# Reading the interface of a minibinder for PCu(A)C

The target is PCu(A)C, a copper chaperone from Pseudomonadota; the sequence shown may be one domain of the protein.

Target sequence: MRRFLFGLTALTMASGPALAGTISAGDGWFRALPGDLPAAGYVVLRNSGKTAVALTGAQSSACPTLMLHMTHQMDGMMHMMEVPKVEIAPGATLNLAPGGYHLMCMKPTLKPGTTVPVNLTFSDGTSLAVNFAVRNAQGK

The site spans a face of strands carrying methionines and histidines, along with neighboring loops. An 82-residue minibinder meets it with two helices.

Starting binder: EFEFEYQDFDSISDLAAFLLNLGQGLFYEYDLSEENIKKFSKLGSSFLEKWKKGSKSKRKELQKEFFSEFKKLLEEIKKENQ

Predicted complex (target, then binder):
Amino acid sequence: MRRFLFGLTALTMASGPALAGTISAGDGWFRALPGDLPAAGYVVLRNSGKTAVALTGAQSSACPTLMLHMTHQMDGMMHMMEVPKVEIAPGATLNLAPGGYHLMCMKPTLKPGTTVPVNLTFSDGTSLAVNFAVRNAQGK
Amino acid sequence: EFEFEYQDFDSISDLAAFLLNLGQGLFYEYDLSEENIKKFSKLGSSFLEKWKKGSKSKRKELQKEFFSEFKKLLEEIKKENQ
């Protein structure tokens, strides 16, 4: 009697951005230093909606503590401070990049050449899973 | 040219971010030996751990010690990259 449906769902290679509500994201990346030194995470977020939405948090199993940070220059010295949220205006792009806002991964378990998921949370109650490539200290 | 200055930190997060930027600068500017990579990693990790546990006065002492030890390491790195 016929009916074995091996429904092998084709692996969808999503090359496009991930979406949560009105927020889309490109691929992220971590800069990993040697040992258990902190790592920085970067990603580009776009708000295609008509209202502001804030990035409020991030979580990953590779980061026991994962925080949102801002780099700030004052008196010729760089200061970094934890921030509770970063607002993304309607139609705007938030670029978490070196020298600005970034994610800080404390006591990371990040191996260069791998990819780890990061869950981003937003003020509208949505969340978005984004793949972060792990690069070495040179950003490679 | 790679440069840095003594600074105070308001939180463990600020210290961690500082070490991240310091490491990025080193790895961008110099070709580090395995020995120097290990020295930087150990110096940074030790500083983070002790600073987290320390009182305000102890943290100030730890910061002075770190900057002194890092200056020594930086001179070794510079000599190896001449």

The binder's first helix lies across target Met80, Met104 and Met106, and its second follows the target loop from Leu33 to Pro38. All structures and outcomes here are predictions from a model, and none has been checked by experiment. Each mutant is made from, and compared with, the current lead: the best design so far.

## 1. L19A/G23D/Q24D/S41N

Q: How does L19A/G23D/Q24D/S41N, which alters both helices, compare with the starting binder?

A: It is computed to be strongly unfavorable. Binder Gln24 originally rests against target Arg31 and hydrogen-bonds to Tyr42, while binder Ser41 bonds to the backbone of target Pro34. Binder Leu19 and Gly23 only graze target Leu33. The mutant cannot be placed reliably, so its contacts are unknown. A charge beside that leucine or a shorter reach at position 24 could be responsible.

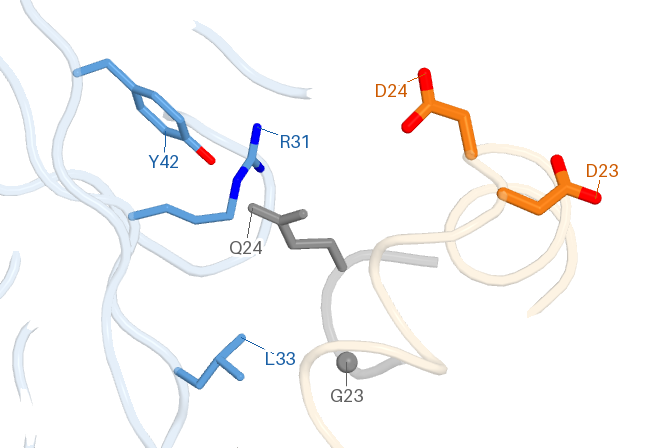
Q24D and G23D overlaid on the earlier pose near target Arg31, Leu33 and Tyr42, with old side chains gray, new ones orange and target residues blue. Dashes in these pictures mark polar contacts in a single prediction; some don't hold up in repeat predictions, and the text doesn't count them.

## 2. G23P

Q: What follows from G23P alone, in the first helix?

A: This swap is computed to be highly unfavorable. Binder Gly23 sits close to target Leu33, and proline leaves the binding geometry uncertain. Proline lacks the backbone hydrogen-bond donor a helix needs, so it may distort the helix as well as crowd the target loop.

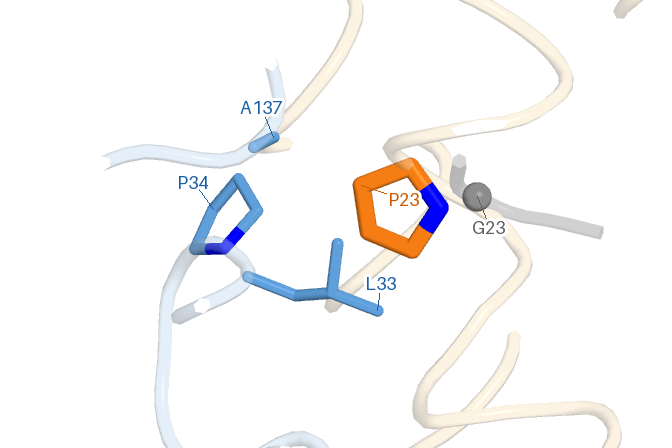
G23P overlaid on the earlier pose, with target Leu33, Pro34 and Ala137.

## 3. G44H

Q: How does the second helix respond to G44H?

A: The change is computed to be unfavorable. Binder Gly44 lightly touches target Leu37, and the mutant has no dependable pose. The glycine may leave room for the target loop that a histidine ring would take away.

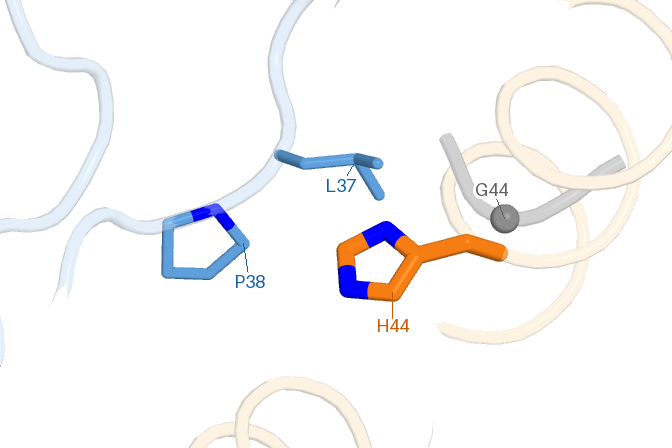
G44H beside target Leu37 and Pro38.

## 4. Y6V/G44W

Q: What about Y6V/G44W, pairing a loop swap with tryptophan in the second helix?

A: The pair is computed to be very unfavorable. Binder Tyr6 originally just brushes target Met77, and the mutant's contacts cannot be assigned. A bulky ring at position 44 again suggests crowding near target Leu37, although losing the tyrosine may contribute.

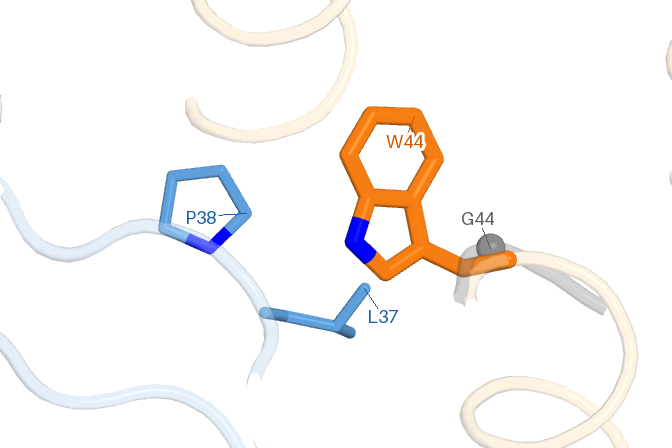
G44W superimposed on the earlier pose, near target Leu37 and Pro38.

## 5. E5M/D14A/A16L/S41D

Q: How does E5M/D14A/A16L/S41D fare?

A: It is computed to be strongly unfavorable. In the current lead, binder Ala16 sits against target Met106, while binder Glu5 and Asp14 only skim target methionines. No trustworthy complex emerges for the mutant. Leucine may be too large at position 16, or aspartate may suit the surroundings of target Pro34 poorly, but the effects cannot be separated.

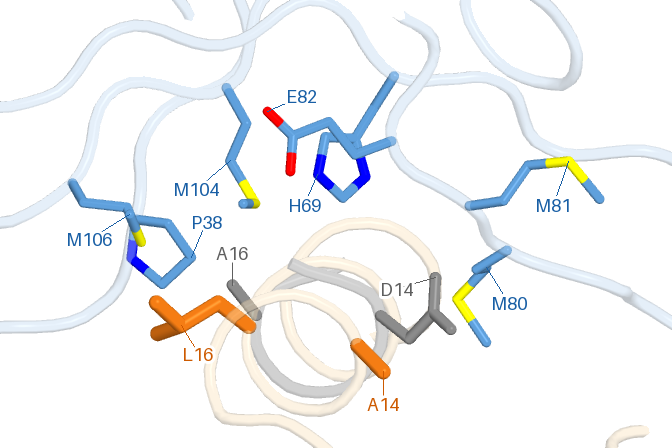
A16L and D14A, with target residues including Pro38, Met80, Met81 and Met106.

## 6. S45D

Q: What does S45D, adding a charge to the second helix, do?

A: It is computed to be about neutral and is not kept. Binder Ser45 hydrogen-bonds to target Asp36. The new aspartate lies against target Gly35 and Asp36 and bonds to the backbone of Asp36 and Leu37. Repulsion from the nearby Asp36 side chain plausibly cancels those gains.

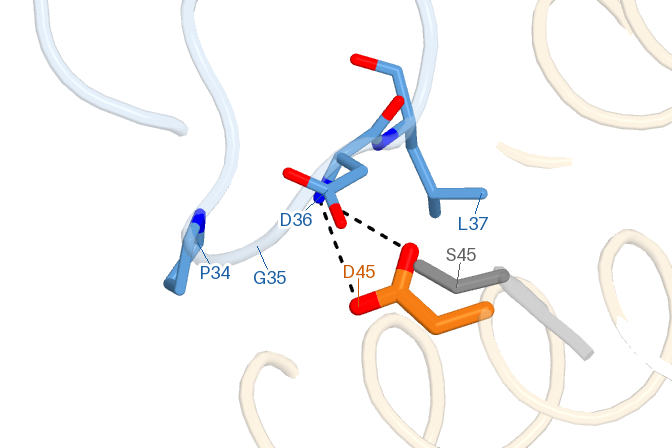
S45D alongside target Pro34, Gly35, Asp36 and Leu37.

## 7. D8N/I12V/D14E/L20R

Q: What is the effect of D8N/I12V/D14E/L20R, in and before the first helix?

A: Together these swaps are computed to be highly unfavorable. Binder Leu20 nestles among target Pro38, Ala39, Ala40 and Met104, whereas the other three positions make little or no contact. The mutant has no reliable placement. Putting a charged arginine into that nonpolar patch is the likeliest cause, though it is not tested alone.

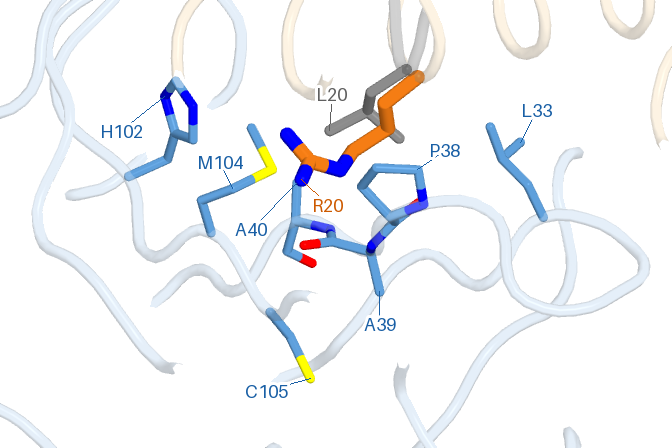
L20R overlaid on the earlier pose, amid target residues including Pro38, Ala39, Ala40 and Met104.

## 8. I12Y/S13N/F27L/F40L

Q: Where does I12Y/S13N/F27L/F40L leave the design?

A: This mutant is computed to be very unfavorable. Beforehand, binder Phe27 covers target Pro34 and Ala137, binder Phe40 meets target Leu37, and binder Ser13 touches target Met67. Afterward the pose is uncertain. Leucines may cover the loops less fully than aromatic rings do, but the swaps at positions 12 and 13 could also matter.

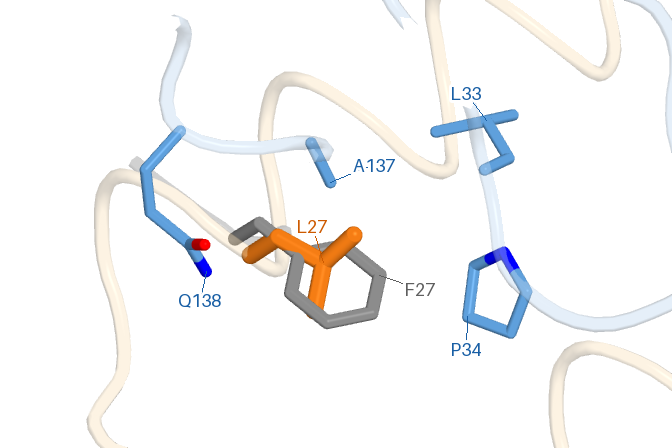
F27L superimposed on the earlier pose, with target Leu33, Pro34, Ala137 and Gln138.

## 9. I12F

Q: What happens with I12F, near the start of the first helix?

A: The swap is computed to make little difference, so the starting binder remains the current lead. Binder Ile12 hardly reaches target Met106, whereas phenylalanine settles against it. Added nonpolar contact does not necessarily improve a design.

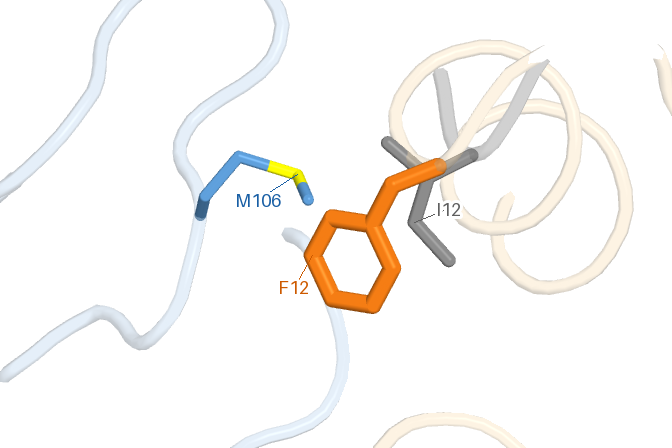
I12F next to target Met106.

## 10. D10T/A17E

Q: How does D10T/A17E, removing a loop acid and adding one to the first helix, turn out?

A: It is computed to be favorable and becomes the current lead. Like the alanine it replaces, binder Glu17 lies against target Met80 and Met104, but it also hydrogen-bonds to target His69 and His102. Its nonpolar stem and polar tip seem suited to this mixed surface. Position 10 has no lasting target contact in either design, making Glu17 the likelier, though unproven, contributor.

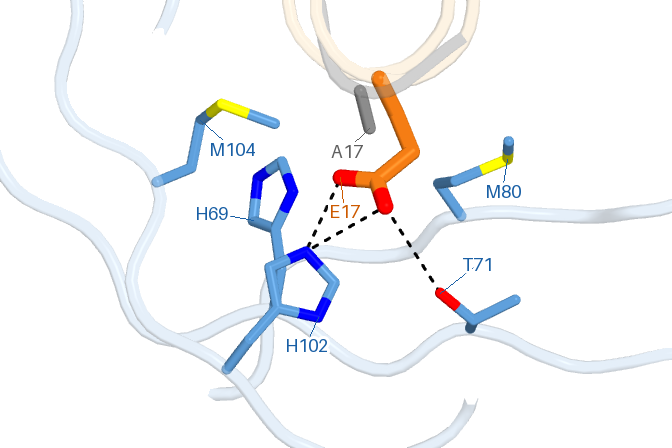
A17E among target His69, Thr71, Met80, His102 and Met104.

## 11. S41T

Q: What does S41T, adding one methyl group to the second helix, change?

A: The swap is computed to be strongly favorable and is carried forward. In the current lead, binder Ser41 touches target Pro34; threonine rests against target Leu37 instead. A close approach between the like charges of binder Lys52 and target Lys107 also disappears. Better nonpolar fit and less repulsion may both help, although the contact changes look modest for so large a gain.

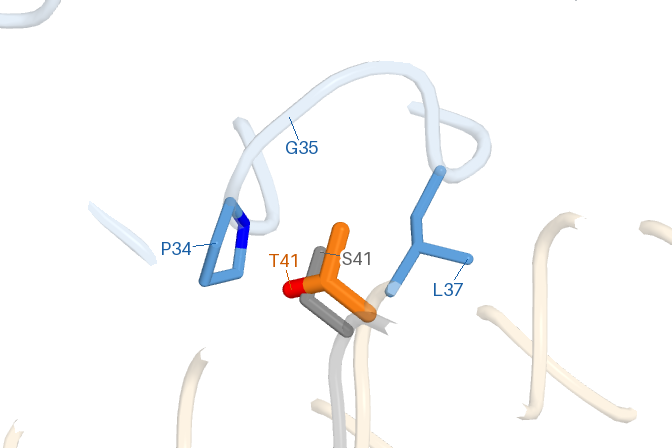
S41T beside target Pro34, Gly35 and Leu37.

## 12. E5T/Y28N/I37T/T41V

Q: How does E5T/Y28N/I37T/T41V compare with the current lead?

A: The combination is computed to be favorable, and all four swaps are kept. Binder Val41, shaped like threonine but nonpolar, contacts target Pro34 as well as Leu37. Binder Asn28 reaches target Gln138, where tyrosine had no steady contact. Binder Thr37 preserves the contact with target Pro34, and position 5 stays off the interface. Either new contact could account for the improvement.

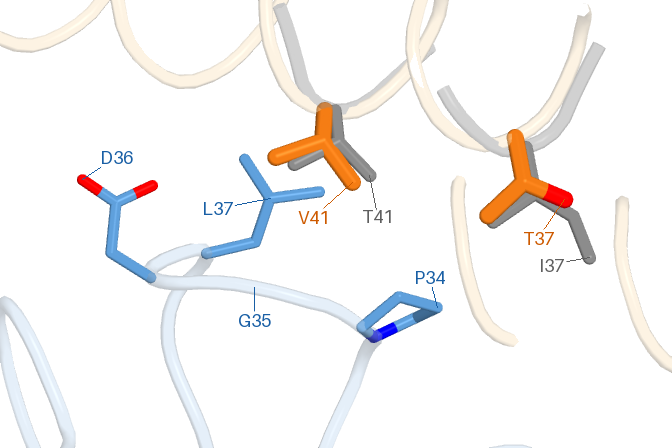
T41V and I37T along the target loop from Pro34 to Leu37.

## 13. A16N

Q: What results from A16N, in the first helix?

A: Asparagine here is computed to be unfavorable. Both side chains touch target Pro38, Met104 and Met106, so the cost may come from placing a larger, polar group in a nonpolar recess. Other contacts shift too: binder Glu17 gains hydrogen bonds, but binder Gln24 loses its bond to target Arg31, and binder Leu20 no longer rests on target Leu33.

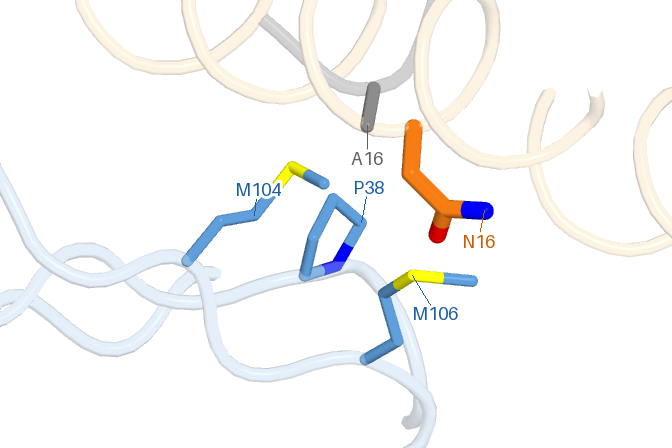
A16N with target Pro38, Met104 and Met106.

## 14. Q7N/N28M/V41T/L48F

Q: What is the net effect of Q7N/N28M/V41T/L48F?

A: It is computed to be roughly neutral, and the current lead stands. Binder Met28 and Thr41 keep their predecessors' partners, and binder Asn7 reaches target Met77. Binder Phe48 retains target Met106 while trading Pro38 for Lys107. Extra packing along the first helix may be offset by the lost hydrogen bond between binder Ser13 and target His69.

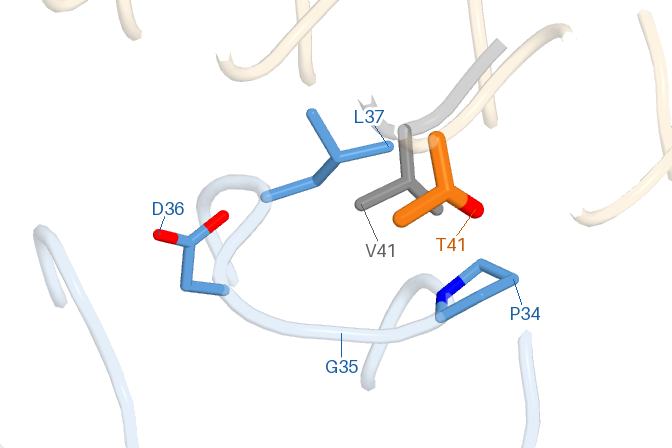
V41T near target Pro34, Gly35, Asp36 and Leu37.

## 15. S11D/E17D/G23S/F27Y

Q: How does the design respond to S11D/E17D/G23S/F27Y?

A: The set is computed to be strongly unfavorable, which the contacts do not readily explain. Binder Asp17 bonds to target His69 and His102, and binder Ser23 meets target Leu33. Possible costs are that binder Tyr27 lacks phenylalanine's contact with target Pro34, binder Ser13 loses its bond to target His69, and binder Lys52 again approaches target Lys107. Binder Asp11 has no steady target partner.

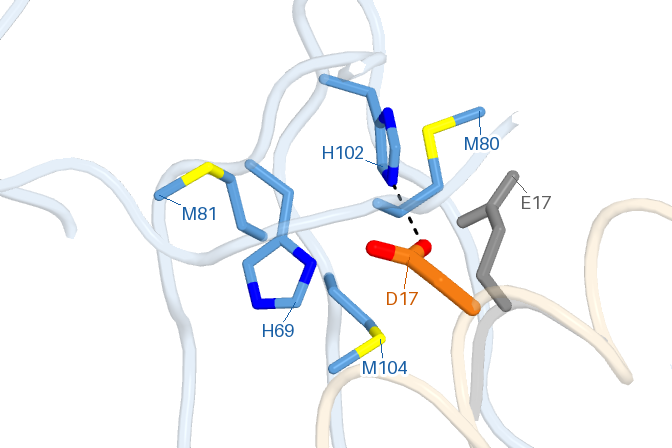
E17D among target His69, Met80, Met81, His102 and Met104.

## 16. S45A

Q: What happens when S45A removes a hydroxyl from the second helix?

A: This single swap is computed to be highly unfavorable. Binder Ser45 hydrogen-bonds to target Asp36, whereas alanine merely grazes Asp36 and Leu37. Since aspartate at position 45 also bonds to this loop and is tolerated, hydrogen bonding appears to be what the position needs.

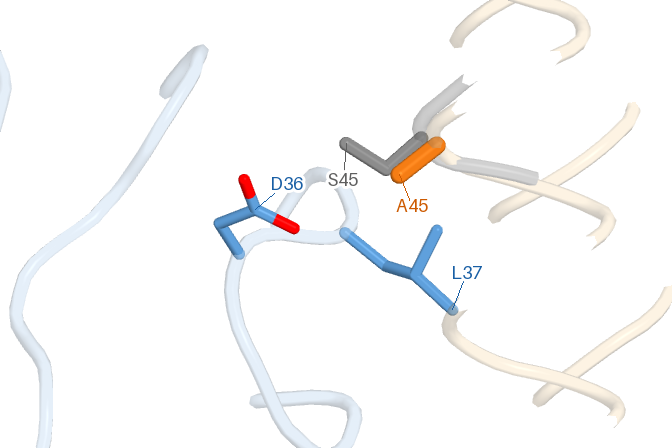
S45A beside target Asp36 and Leu37.

## 17. G23A/F40Y/V41A/L48F

Q: How does G23A/F40Y/V41A/L48F, spanning both helices, fare?

A: It is computed to be very unfavorable. In the current lead, binder Phe40 and Val41 both press on target Leu37; the mutant cannot be positioned with confidence. Alanine at position 41 may give up packing, while the additions at 23 and 40 may crowd the loop. L48F also occurs in a neutral mutant, making it a weaker suspect.

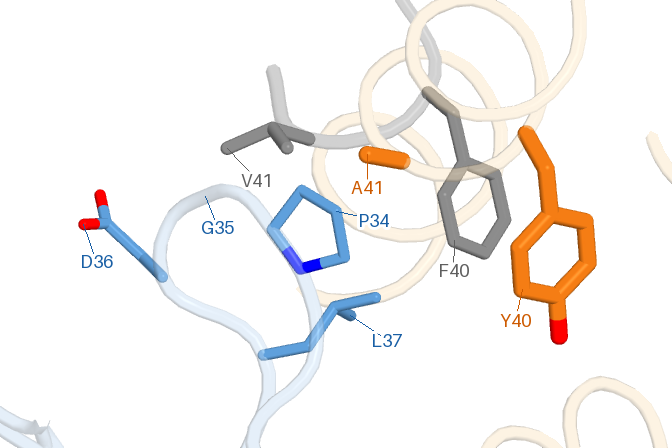
V41A and F40Y along the target loop from Pro34 to Leu37.

## The resulting design

The best design overall is mutant 12, computed to be far more favorable than the start, with a confidently predicted interface. It carries E5T/D10T/A17E/Y28N/I37T/S41V.

Final binder: EFEFTYQDFTSISDLAEFLLNLGQGLFNEYDLSEENTKKFVKLGSSFLEKWKKGSKSKRKELQKEFFSEFKKLLEEIKKENQ

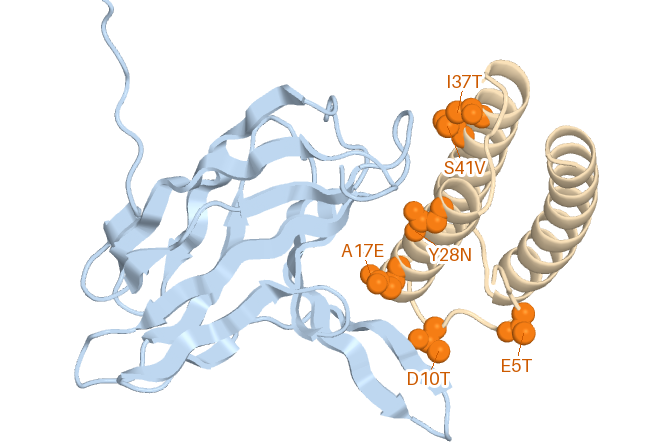
The whole final complex, with the target pale blue, the binder pale orange and side chains that differ from the start as orange spheres.

## What this target wants

On the binder's first helix, the predictions favor a small nonpolar residue at 16 and a glutamate at 17 that lies along target methionines while bonding to histidine. The best design also keeps Leu20 in a nonpolar patch and Phe27 over target Pro34 and Ala137. Binder Ser13, Asp14 and Gln24 hydrogen-bond to target His69, His79 and Arg31, respectively, though none of these five is varied alone.

On the second helix, the predictions favor threonine or valine at 41 against target Leu37, and a side chain at 45 that hydrogen-bonds to target Asp36. Binder Phe40 and Leu48 add nonpolar packing, and binder Glu49 forms a salt bridge with target Lys107.

The predictions argue against proline at 23, bulky rings at 44, asparagine at 16 and alanine at 45. More tentatively, because the evidence comes from combined swaps, they discourage a charge at 20 and replacing Gly23, Phe27 or Phe40.